HDDC2, a human 5'-deoxynucleotidase, offers a binder a site of mixed character. Greasy surface from Y24, P80, L81, V84, M138, L157 and F160 is interrupted by positive charge from R25, K86, K89, R135 and K167, with a lone acid, E159, toward one end. A binder must therefore bury hydrophobic side chains while still answering those charges, and the two demands often fall on neighboring positions.

The target sequence: MADILKFMSLVGKLKSTKRTGWVYRGVKSPESVSDHMYRMAVMSFLLTGREQDTNINRDHCIKLALVHDMAECIVGDITPLDGVSKEEKHKREKQTMEYLTSLVGDEVGKEFMLLWQEYEAQETEEAKFVKDLDRFEMILQAHEYENSEGNSGTGWLQEFFDCTKDKFQHPIVKGWVEQLNKLRGQSKE

The starting design was a small helical protein: GLEEKEAEDLIEYYKARAWLEKLRKGLEFAENDGEYDEWEIDMLKAEIKITKRRIRELERRLRRYRQ

Here is the predicted structure of the unmutated complex.
């Protein structure tokens, strides 16, 4: 039997689930998993001009962004620092998605499971785009922490930007990366 | 004052050393697992570099307090 209020309450825990990487760094107010997912969904709206000439469905990307980390409401944001294999991480997240989707109606539950599976497989253009958003949101957040922690212009987190500069696939996101690098003072490099 | 600043830097130094050790173990685990992707591995390597640089900065400051 569906238990919608239980589902809502569990997903609501994403608001207090901190992004693990930022917690380890001692950031005073680390973003939550839901903060991260929300900004990715907003970024999906920014597909402009070129999205009409591509195979990327913007509304589908919004759904992927809002579902891809949903299991973290129970299992948390698992990293290699937790000593959990990639296979075990996938297993825990899959079991969690099965549980969460059992709490809602069959149609919505199937939609959530298919979205999660699509993101995990990284085969569709939408899933690949949302992965770019996940990565871009992380480096944008790193830049914002540099500013809020009093490290503007010091290159405090520069190695994150150096190691990721060639990892973005979608032209729109590459453009955003270029703009971000310009804001960071490319002349210092 | 300076005594409080020195104590804060010493605490931060030991925190950074502990963090570096955790990062090194995490990187070793991820590399041995074989299923963590290049992005994830490179992010750990970047974090190690950042932490090493922070430790060197703290070491320089701590030496100055002793002069």
């Amino acid at each position: 039997m569906a238990d919608i209020l239980k589902f809502m309450s569990l997903v609501g825990k994403l608001k207090s689930t901190k992004r693990t990487g930022w917690v380890y760094r001692g950031v005073k107010s680390p973003e939550s998993v839901s903060d991260h997912m929300y900004r990715m969904a907003v970024m999906s709206f920014l597909l402009t001009g070129r999205e009409q000439d591509t195979n990327i469905n913007r509304d589908h990307c919004i759904k992927l962004a809002l579902v891809h980390d949903m299991a973290e409401c129970i299992v948390g944001d698992i990293t290699p620092l937790d000593g959990v294999s990639k296979e075990e991480k996938h297993k825990r997240e899959k079991q969690t998605m099965e549980y969460l989707t059992s709490l809602v109606g069959d149609e919505v539950g199937k939609e959530f499971m298919l979205l999660w599976q699509e993101y995990e497989a990284q085969e569709t253009e939408e899933a690949k785009f949302v992965k770019d958003l996940d990565r871009f949101e992380m480096i944008l957040q790193a830049h914002e922490y540099e500013n809020s922690e009093g490290n503007s212009g010091t290159g405090w987190l520069q190695e994150f930007f150096d190691c990721t500069k060639d990892k973005f696939q979608h032209p729109i996101v590459k453009g955003w990366v270029e703009q971000l690098n310009k804001l960071r003072g490319q002349s210092k490099e | 004052g300076l005594e409080e600043k020195e104590a804060e830097d010493l605490i931060e130094y030991y925190k950074a050393r502990a963090w570096l050790e955790k990062l090194r173990k995490g990187l070793e685990f991820a590399e041995n697992d074989g299923e963590y992707d290049e992005w994830e591995i490179d992010m750990l390597k970047a974090e190690i570099k950042i932490t090493k640089r922070r430790i060197r900065e703290l070491e320089r400051r701590l030496r100055r307090y002793r002069q």

Two of its helices and the loop between them faced the target. In helix 1, W19, K22 and L23 lay near the target's Y24 and L81, and F29 and A30 reached toward P80 to S85. In the loop, Y36 nestled against P80, S85 and K86. In helix 2, E38, E40, D42 and E47 paired with target lysines and an arginine, while M43 and I50 covered F160. Every structure and every outcome here was computed, not measured; the verdicts rest on modelled complexes and on how well their interfaces scored. Each mutant is compared with the running best, and its substitutions are stated first, so that a guess can be made before reading on.

## Mutant 1: W19I/L23Y/R53K

Three substitutions were made in the starting design. In helix 1, W19 touched the target's Y24 and L81, and L23 touched L81. Near the end of helix 2, R53 formed a salt bridge with E159 and hydrogen-bonded to the backbone of G155 and W156.

The mutant scored above the starting design and became the running best. I19 kept only Y24, Y23 covered both Y24 and L81, and K53 kept the salt bridge and the bond to G155. T51 also gained a hydrogen bond to R25. Y23 may have helped by adding an aromatic ring beside Y24, but the three changes were not separated.

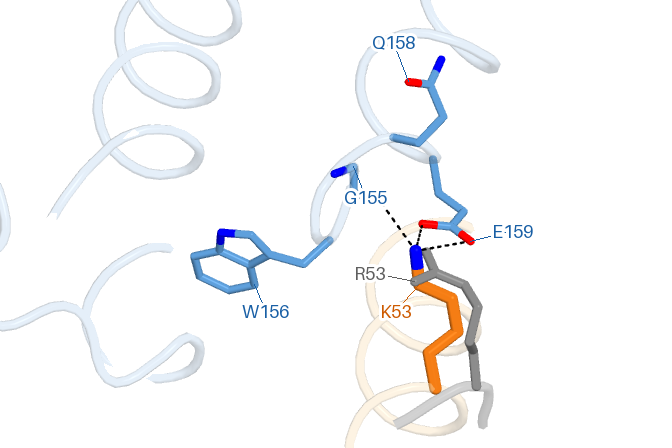
Close-up of R53K near the target's G155, W156, Q158 and E159, with the old side chain in gray, the new one in orange and target residues in blue. Here and below, any dashes link polar atoms that lie close in one sampled model; the text follows the consensus of the predictions, so the two can differ.

## Mutant 2: E40G/E47N

Both substitutions removed an acid from helix 2. E40 formed a salt bridge with the target's K86; E47 formed one with R25 and also lay against F160.

This mutant ranked far lower, so the running best stood. The model did not settle on a trustworthy placement, and the new contacts cannot be read. The loss of two negative charges facing K86 and R25 is a plausible cause, though the pair does not show which mattered more.

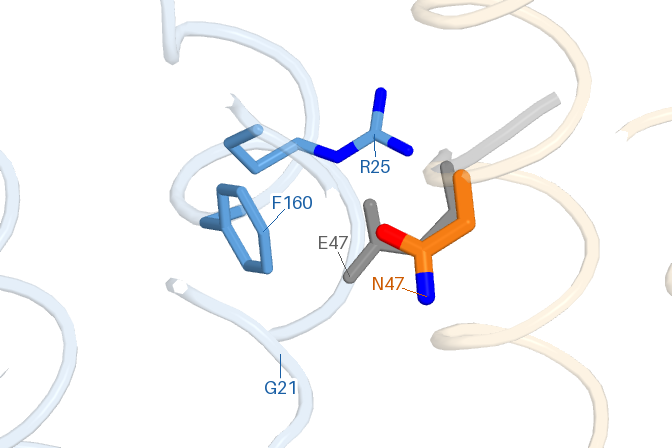
Close-up of E47N with the target's G21, R25 and F160.

## Mutant 3: K22I/Y23W/E47P

K22 and Y23, neighbors in helix 1, both rested against the target's Y24 and L81. E47, in the middle of helix 2, held its salt bridge with R25 and its contact with F160.

The triple mutant was predicted to bind far more weakly and was not carried forward. Its modelled position was too uncertain to interpret. Proline disfavors the middle of a helix and also removes the charge facing R25, so E47P is a likely contributor, but the other two substitutions cannot be cleared.

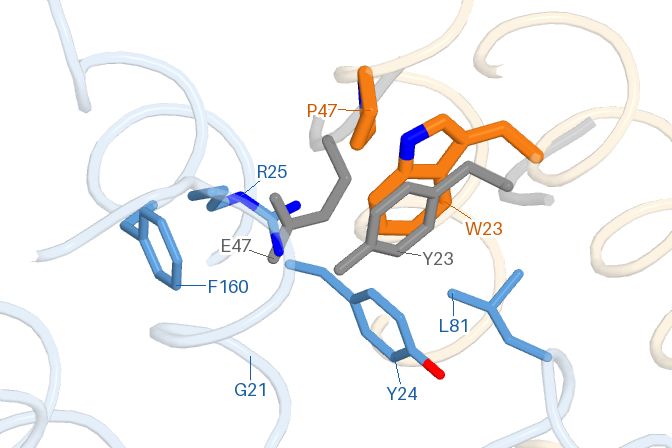
Close-up of Y23W and E47P with the target's G21, Y24, R25, L81 and F160.

## Mutant 4: F29M/E47D

F29, late in helix 1, lay over the target's P80, G83, V84 and S85. E47 was changed this time to the shorter acid, keeping its charge.

The mutant scored far below the running best, which was kept. D47 still reached both R25 and F160, but M29 touched only P80 and G83. Elsewhere, the salt bridge from D37 to R135 and the hydrogen bond from T51 to R25 disappeared. Methionine's lack of a flat aromatic face may explain the thinner cover over the loop, though the shorter acid came with it.

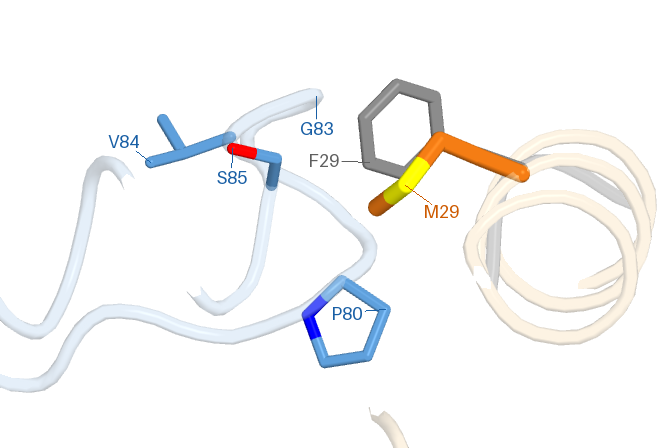
Close-up of F29M with the target's P80, G83, V84 and S85.

## Mutant 5: E35Q/D42R

In the loop, E35 lay against the target's K86. In helix 2, D42 touched C163 and formed a salt bridge with K167.

The result ranked far lower, and the running best was unchanged. No dependable arrangement emerged from the model. D42R would set a positive side chain where a negative one had faced K167, so repulsion is a reasonable suspicion; E35Q only removed a charge.

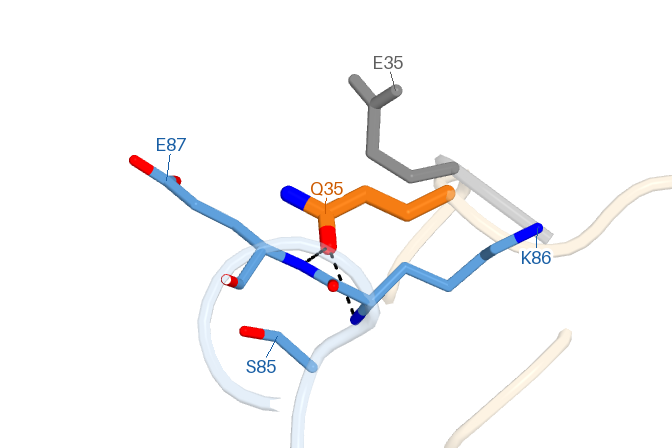
Close-up of E35Q with the target's S85, K86 and E87.

## Mutant 6: T51Y

This single substitution, toward the end of helix 2, replaced a small residue that hydrogen-bonded to the target's R25.

The mutant was predicted to bind far more weakly, and T51 was retained. Y51 hydrogen-bonded to the backbone of Y24 instead. Meanwhile I19 lost Y24, I50 lost R25, and K53 no longer lay against E159. The larger ring probably crowded its surroundings, making one new bond at the expense of several older contacts.

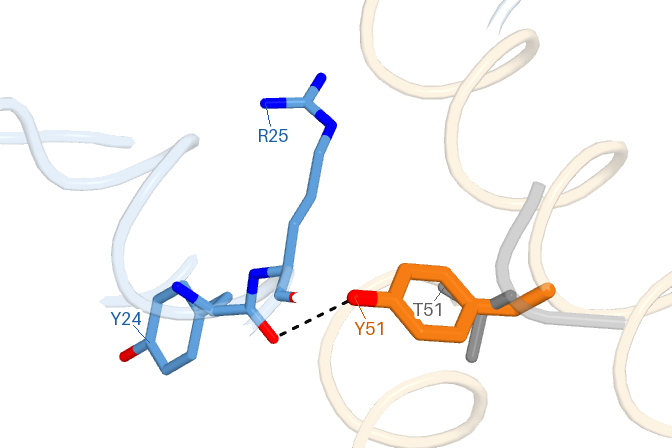
Close-up of T51Y with the target's Y24 and R25.

## Mutant 7: Y36A

Y36 was the loop's main anchor. It lay against the target's P80, S85 and K86, and its side chain hydrogen-bonded to the backbone of V84.

Alone, this substitution dropped the design far below the running best, which remained in place. A36 held no lasting contact with the target. D37 switched its salt bridge from R135 to K86, and E35 ended up near E87, another acid. Alanine has neither the ring nor the hydroxyl of tyrosine, which fits the loss of the whole anchor.

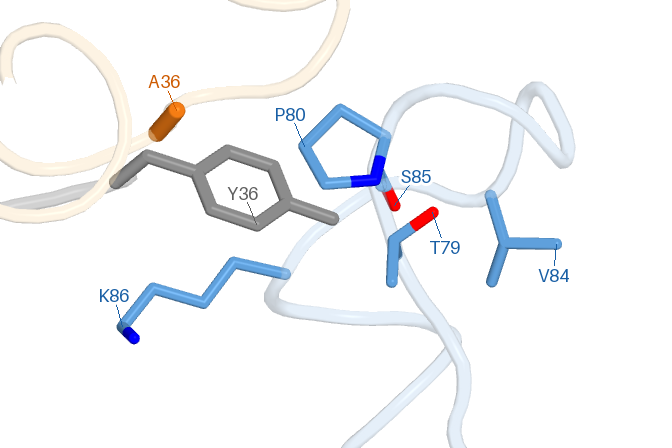
Close-up of Y36A with the target's T79, P80, V84, S85 and K86.

## Mutant 8: M43F

M43, in helix 2, filled space between the target's M138 and F160. The substitution exchanged its flexible chain for a rigid ring.

The mutant ranked far lower and was set aside. The model offered no reliable view of F43, so the cause must be inferred. Phenylalanine is hydrophobic too, which makes its size and stiffness likelier culprits than its polarity.

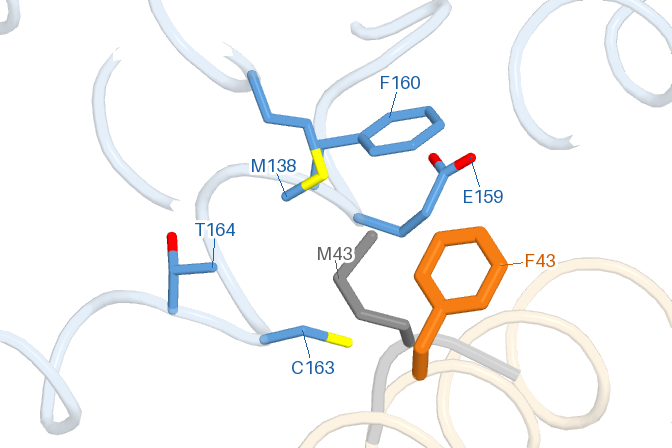
Close-up of M43F with the target's M138, E159, F160, C163 and T164.

## Mutant 9: G26D/Y36W

G26, in helix 1, came only marginally within reach of the target's P80 and L81. Y36 was changed again, now to another aromatic residue.

The pair scored far below the running best and was not adopted. Its placement was too unsure for contacts to be assigned. Tryptophan keeps an aromatic surface but is bulkier and lacks tyrosine's hydroxyl, which may have cost the bond to V84's backbone. G26D also put a charged side chain near greasy surface, so the blame cannot be divided.

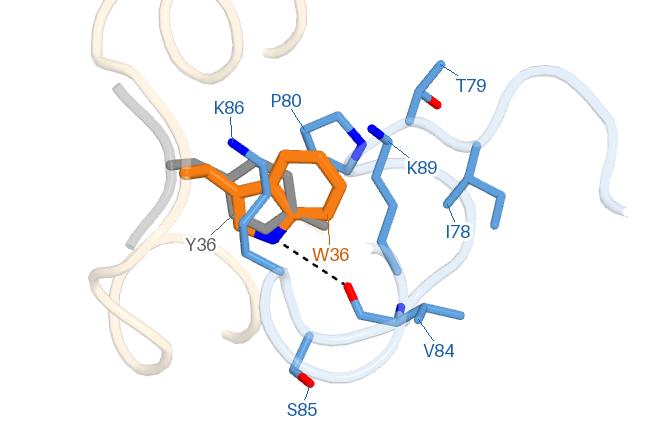
Close-up of Y36W with the target's I78, T79, P80, V84, S85, K86 and K89.

## Mutant 10: E40N/D42M/I50W

All three positions lie in helix 2. E40 paired with the target's K86, D42 paired with K167 and touched C163, and I50 rested among R25, L157, E159 and F160.

This mutant was predicted to bind far more weakly, leaving the running best as it was. Again the modelled pose could not be relied on. Two acids facing lysines had been lost at once, a probable handicap; whether the much larger W50 did further harm is unresolved.

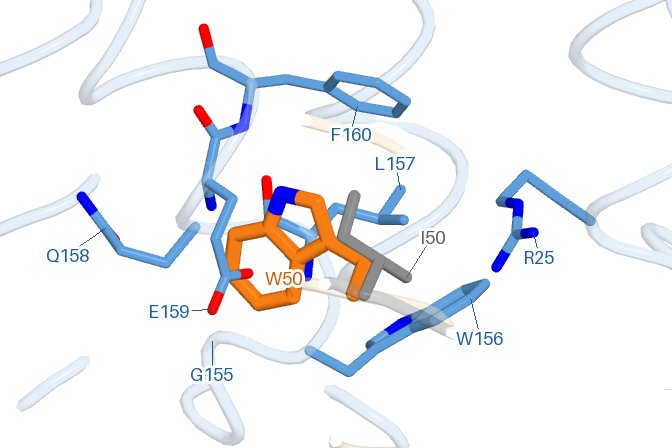
Close-up of I50W, with the variant laid onto the earlier design's pose, beside the target's R25, G155, W156, L157, Q158, E159 and F160.

## Mutant 11: D33N/E38K/E40D

D33, in the loop, touched the target's S85. E38, at the start of helix 2, formed a salt bridge with K167, and E40 formed one with K86.

The mutant ranked lower, though without the collapse seen in several others, and it was not carried forward. D40 preserved the bridge to K86, N33 lost steady contact, and K38 sat near K167. Two positive charges facing each other probably repelled, but E38K was not tested alone here.

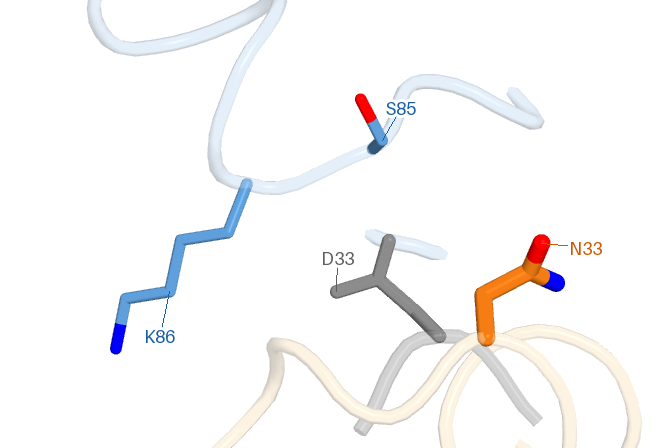
Close-up of D33N with the target's S85 and K86.

## Mutant 12: E35K/M43L

E35 lay against the target's K86, and M43 against M138 and F160. One substitution reversed a charge; the other exchanged one hydrophobic residue for another.

The pair scored above the running best and replaced it. K35 still lay along K86, and L43 kept both of its neighbors. D33 gained a hydrogen bond to the backbone of K86, and W39 reached C163, while D37 lost its bridge to R135. Nothing in these contacts makes a lysine beside K86 an obvious gain, and the two substitutions share the credit.

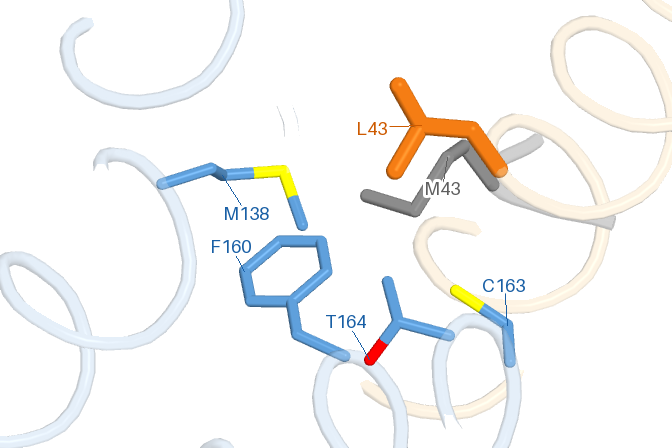
Close-up of M43L with the target's M138, F160, C163 and T164.

## Mutant 13: E38K/L43M

E38 held its salt bridge with the target's K167. At position 43, leucine was returned to the original methionine.

This mutant was predicted to bind more weakly, and the running best kept E38 and L43. M43 still touched M138 and F160, but K38 again lay near K167, and W39 lost C163. Like charges at position 38 offer the simplest explanation, with some doubt because position 43 changed as well.

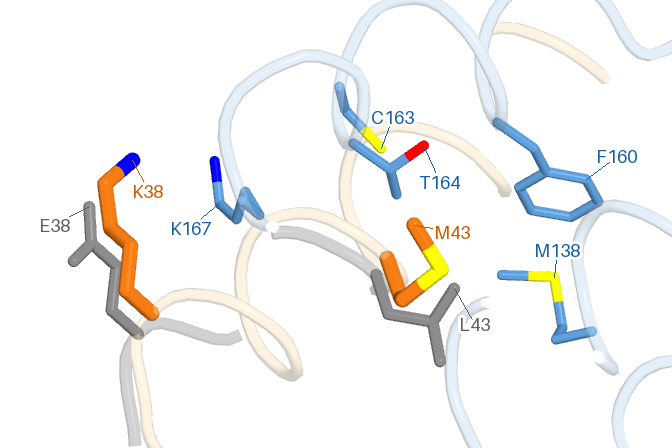
Close-up of L43M and E38K with the target's M138, F160, C163, T164 and K167.

## Mutant 14: A16H

A16, early in helix 1, had no steady contact with the target. The substitution gave this position a larger, polar ring.

The score was practically level with that of the running best, and the substitution was not kept. H16 made only a faint contact with Y24, while K22 gained a hydrogen bond to the same residue. With so little touching the target at position 16, there was probably little to win or lose.

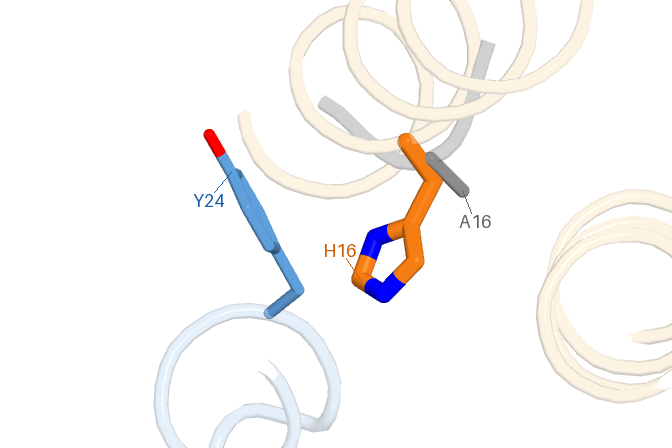
Close-up of A16H with the target's Y24.

## Mutant 15: E47I

E47 appeared here without a partner substitution. It still formed its salt bridge with the target's R25 and lay against F160.

The mutant ranked far lower, and E47 stayed. I47 remained in contact with both R25 and F160, yet the salt bridge was gone, as was the hydrogen bond from T51 to R25. Since the greasy contact survived, the missing negative charge is the likeliest reason.

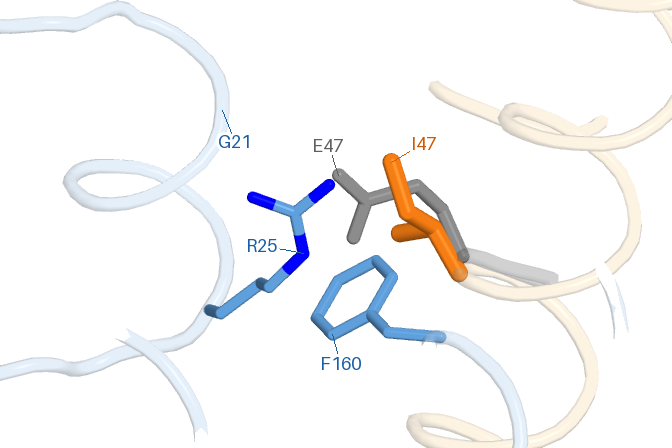
Close-up of E47I with the target's G21, R25 and F160.

## Mutant 16: K35L

K35, the loop lysine now in the running best, lay along the target's K86. Leucine removed its charge.

The outcome was essentially a tie, and the running best retained K35. L35 still touched K86. D33 lost its hydrogen bond to K86's backbone, while K53 gained one to the backbone of W156. The charge at position 35 therefore seemed to matter little.

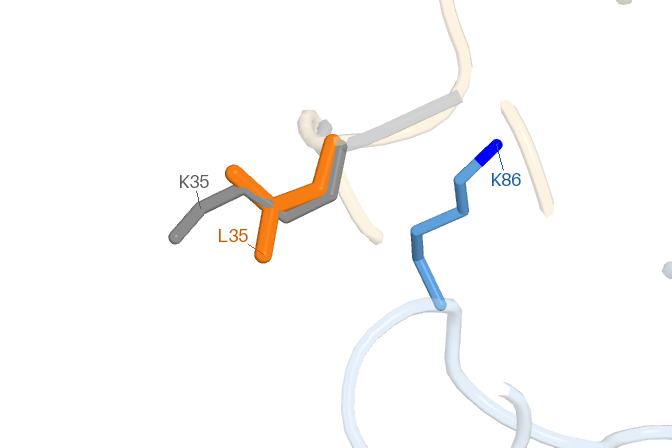
Close-up of K35L with the target's K86.

## Mutant 17: G26N/I50L

G26 lay at the fringe of the target's P80 and L81. I50 was well enclosed by R25, L157, E159 and F160.

The pair was predicted to bind far more weakly and was dropped. With no secure pose, the contacts do not explain the loss. I50L is a mild change in size and polarity, whereas G26N added a polar side chain near greasy surface; that makes G26N a suspect, not a proven cause.

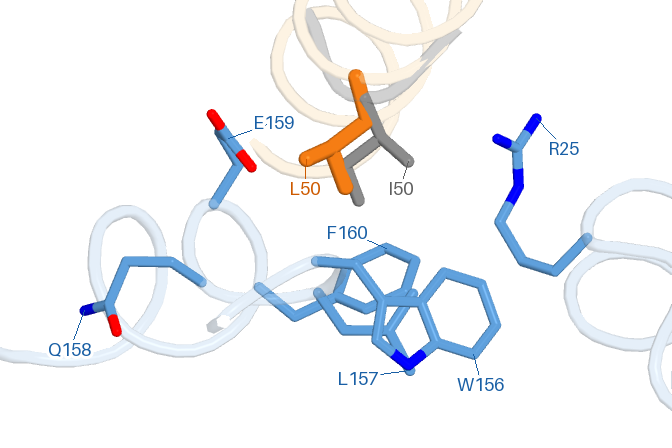
Close-up of I50L, with the variant laid onto the earlier design's pose, beside the target's R25, W156, L157, Q158, E159 and F160.

## Mutant 18: D33E

D33 touched the target's S85 and hydrogen-bonded to the backbone of K86. The substitution kept the charge and lengthened the side chain.

The mutant ranked higher and became the running best. E33 itself made only slight contact with S85, and its predecessor's bond to K86 was lost. Instead, the backbone of G34 bonded to that of K86, and Y23 both touched and hydrogen-bonded to R25. Other contacts were lost, including F29 with P80, so the gain may reflect a small resettling of the binder, not a better grip by residue 33.

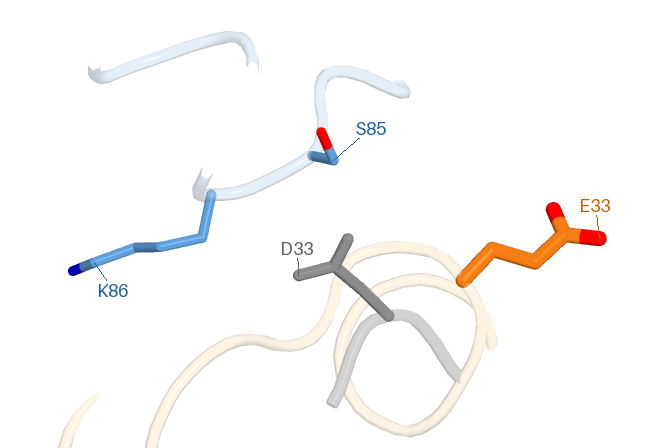
Close-up of D33E with the target's S85 and K86.

## The overall best

The last mutant was the best of the series, and it ranked far above the starting design. It carried W19I, L23Y, D33E, E35K, M43L and R53K. Its sequence: GLEEKEAEDLIEYYKARAILEKYRKGLEFAENEGKYDEWEIDLLKAEIKITKKRIRELERRLRRYRQ

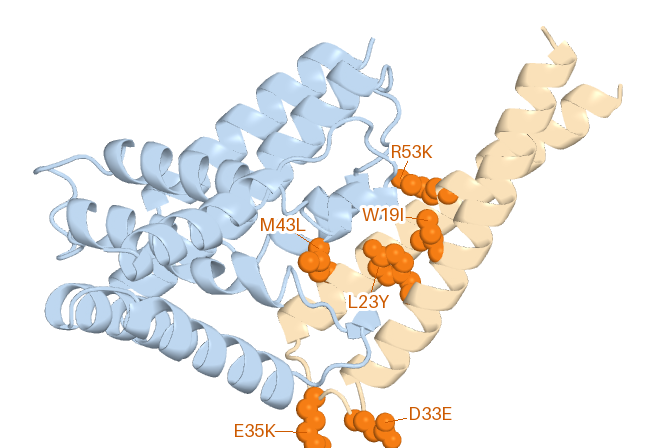
The whole final complex, with the target in pale blue, the binder in pale orange and the side chains that differ from the start as orange spheres.

## What this target wants from a binder

The predictions favor a binder that matches each patch of the site in kind. Beside the target's P80 to K86 loop, position 36 wants tyrosine: alanine alone was heavily penalized, and tryptophan fared badly in a pair. Phenylalanine at 29 covers the same loop, and methionine there came with a large loss, though not alone.

Helix 2 should present acids to the target's positive charges. Glutamate at 47, facing R25, has the clearest support, because isoleucine failed by itself while keeping its greasy contacts; even aspartate did poorly, but alongside F29M. Acids at 38, 40 and 42 suit K167, K86 and K167 in turn, on evidence from combined substitutions only. Lysine at 38 is best avoided.

Between those acids, position 43 wants a flexible or branched hydrophobic residue that fits against M138 and F160. Leucine and methionine both appeared in well-placed designs, while phenylalanine did not. Isoleucine at 50 and small threonine at 51 are worth keeping, with firmer evidence for 51. Lysine at 53 can answer E159.

In helix 1, tyrosine at 23 can serve Y24, L81 and R25, and glycine at 26 is safer left without a side chain, although neither was tested alone. Glutamate at 33 was favored over aspartate in a direct comparison. Positions 16 and 35 look forgiving. Above all, the predictions advise against removing the acids that face lysine and arginine, or forcing large rings into spaces already filled. Whether any of these designs truly binds remains unknown until it is measured.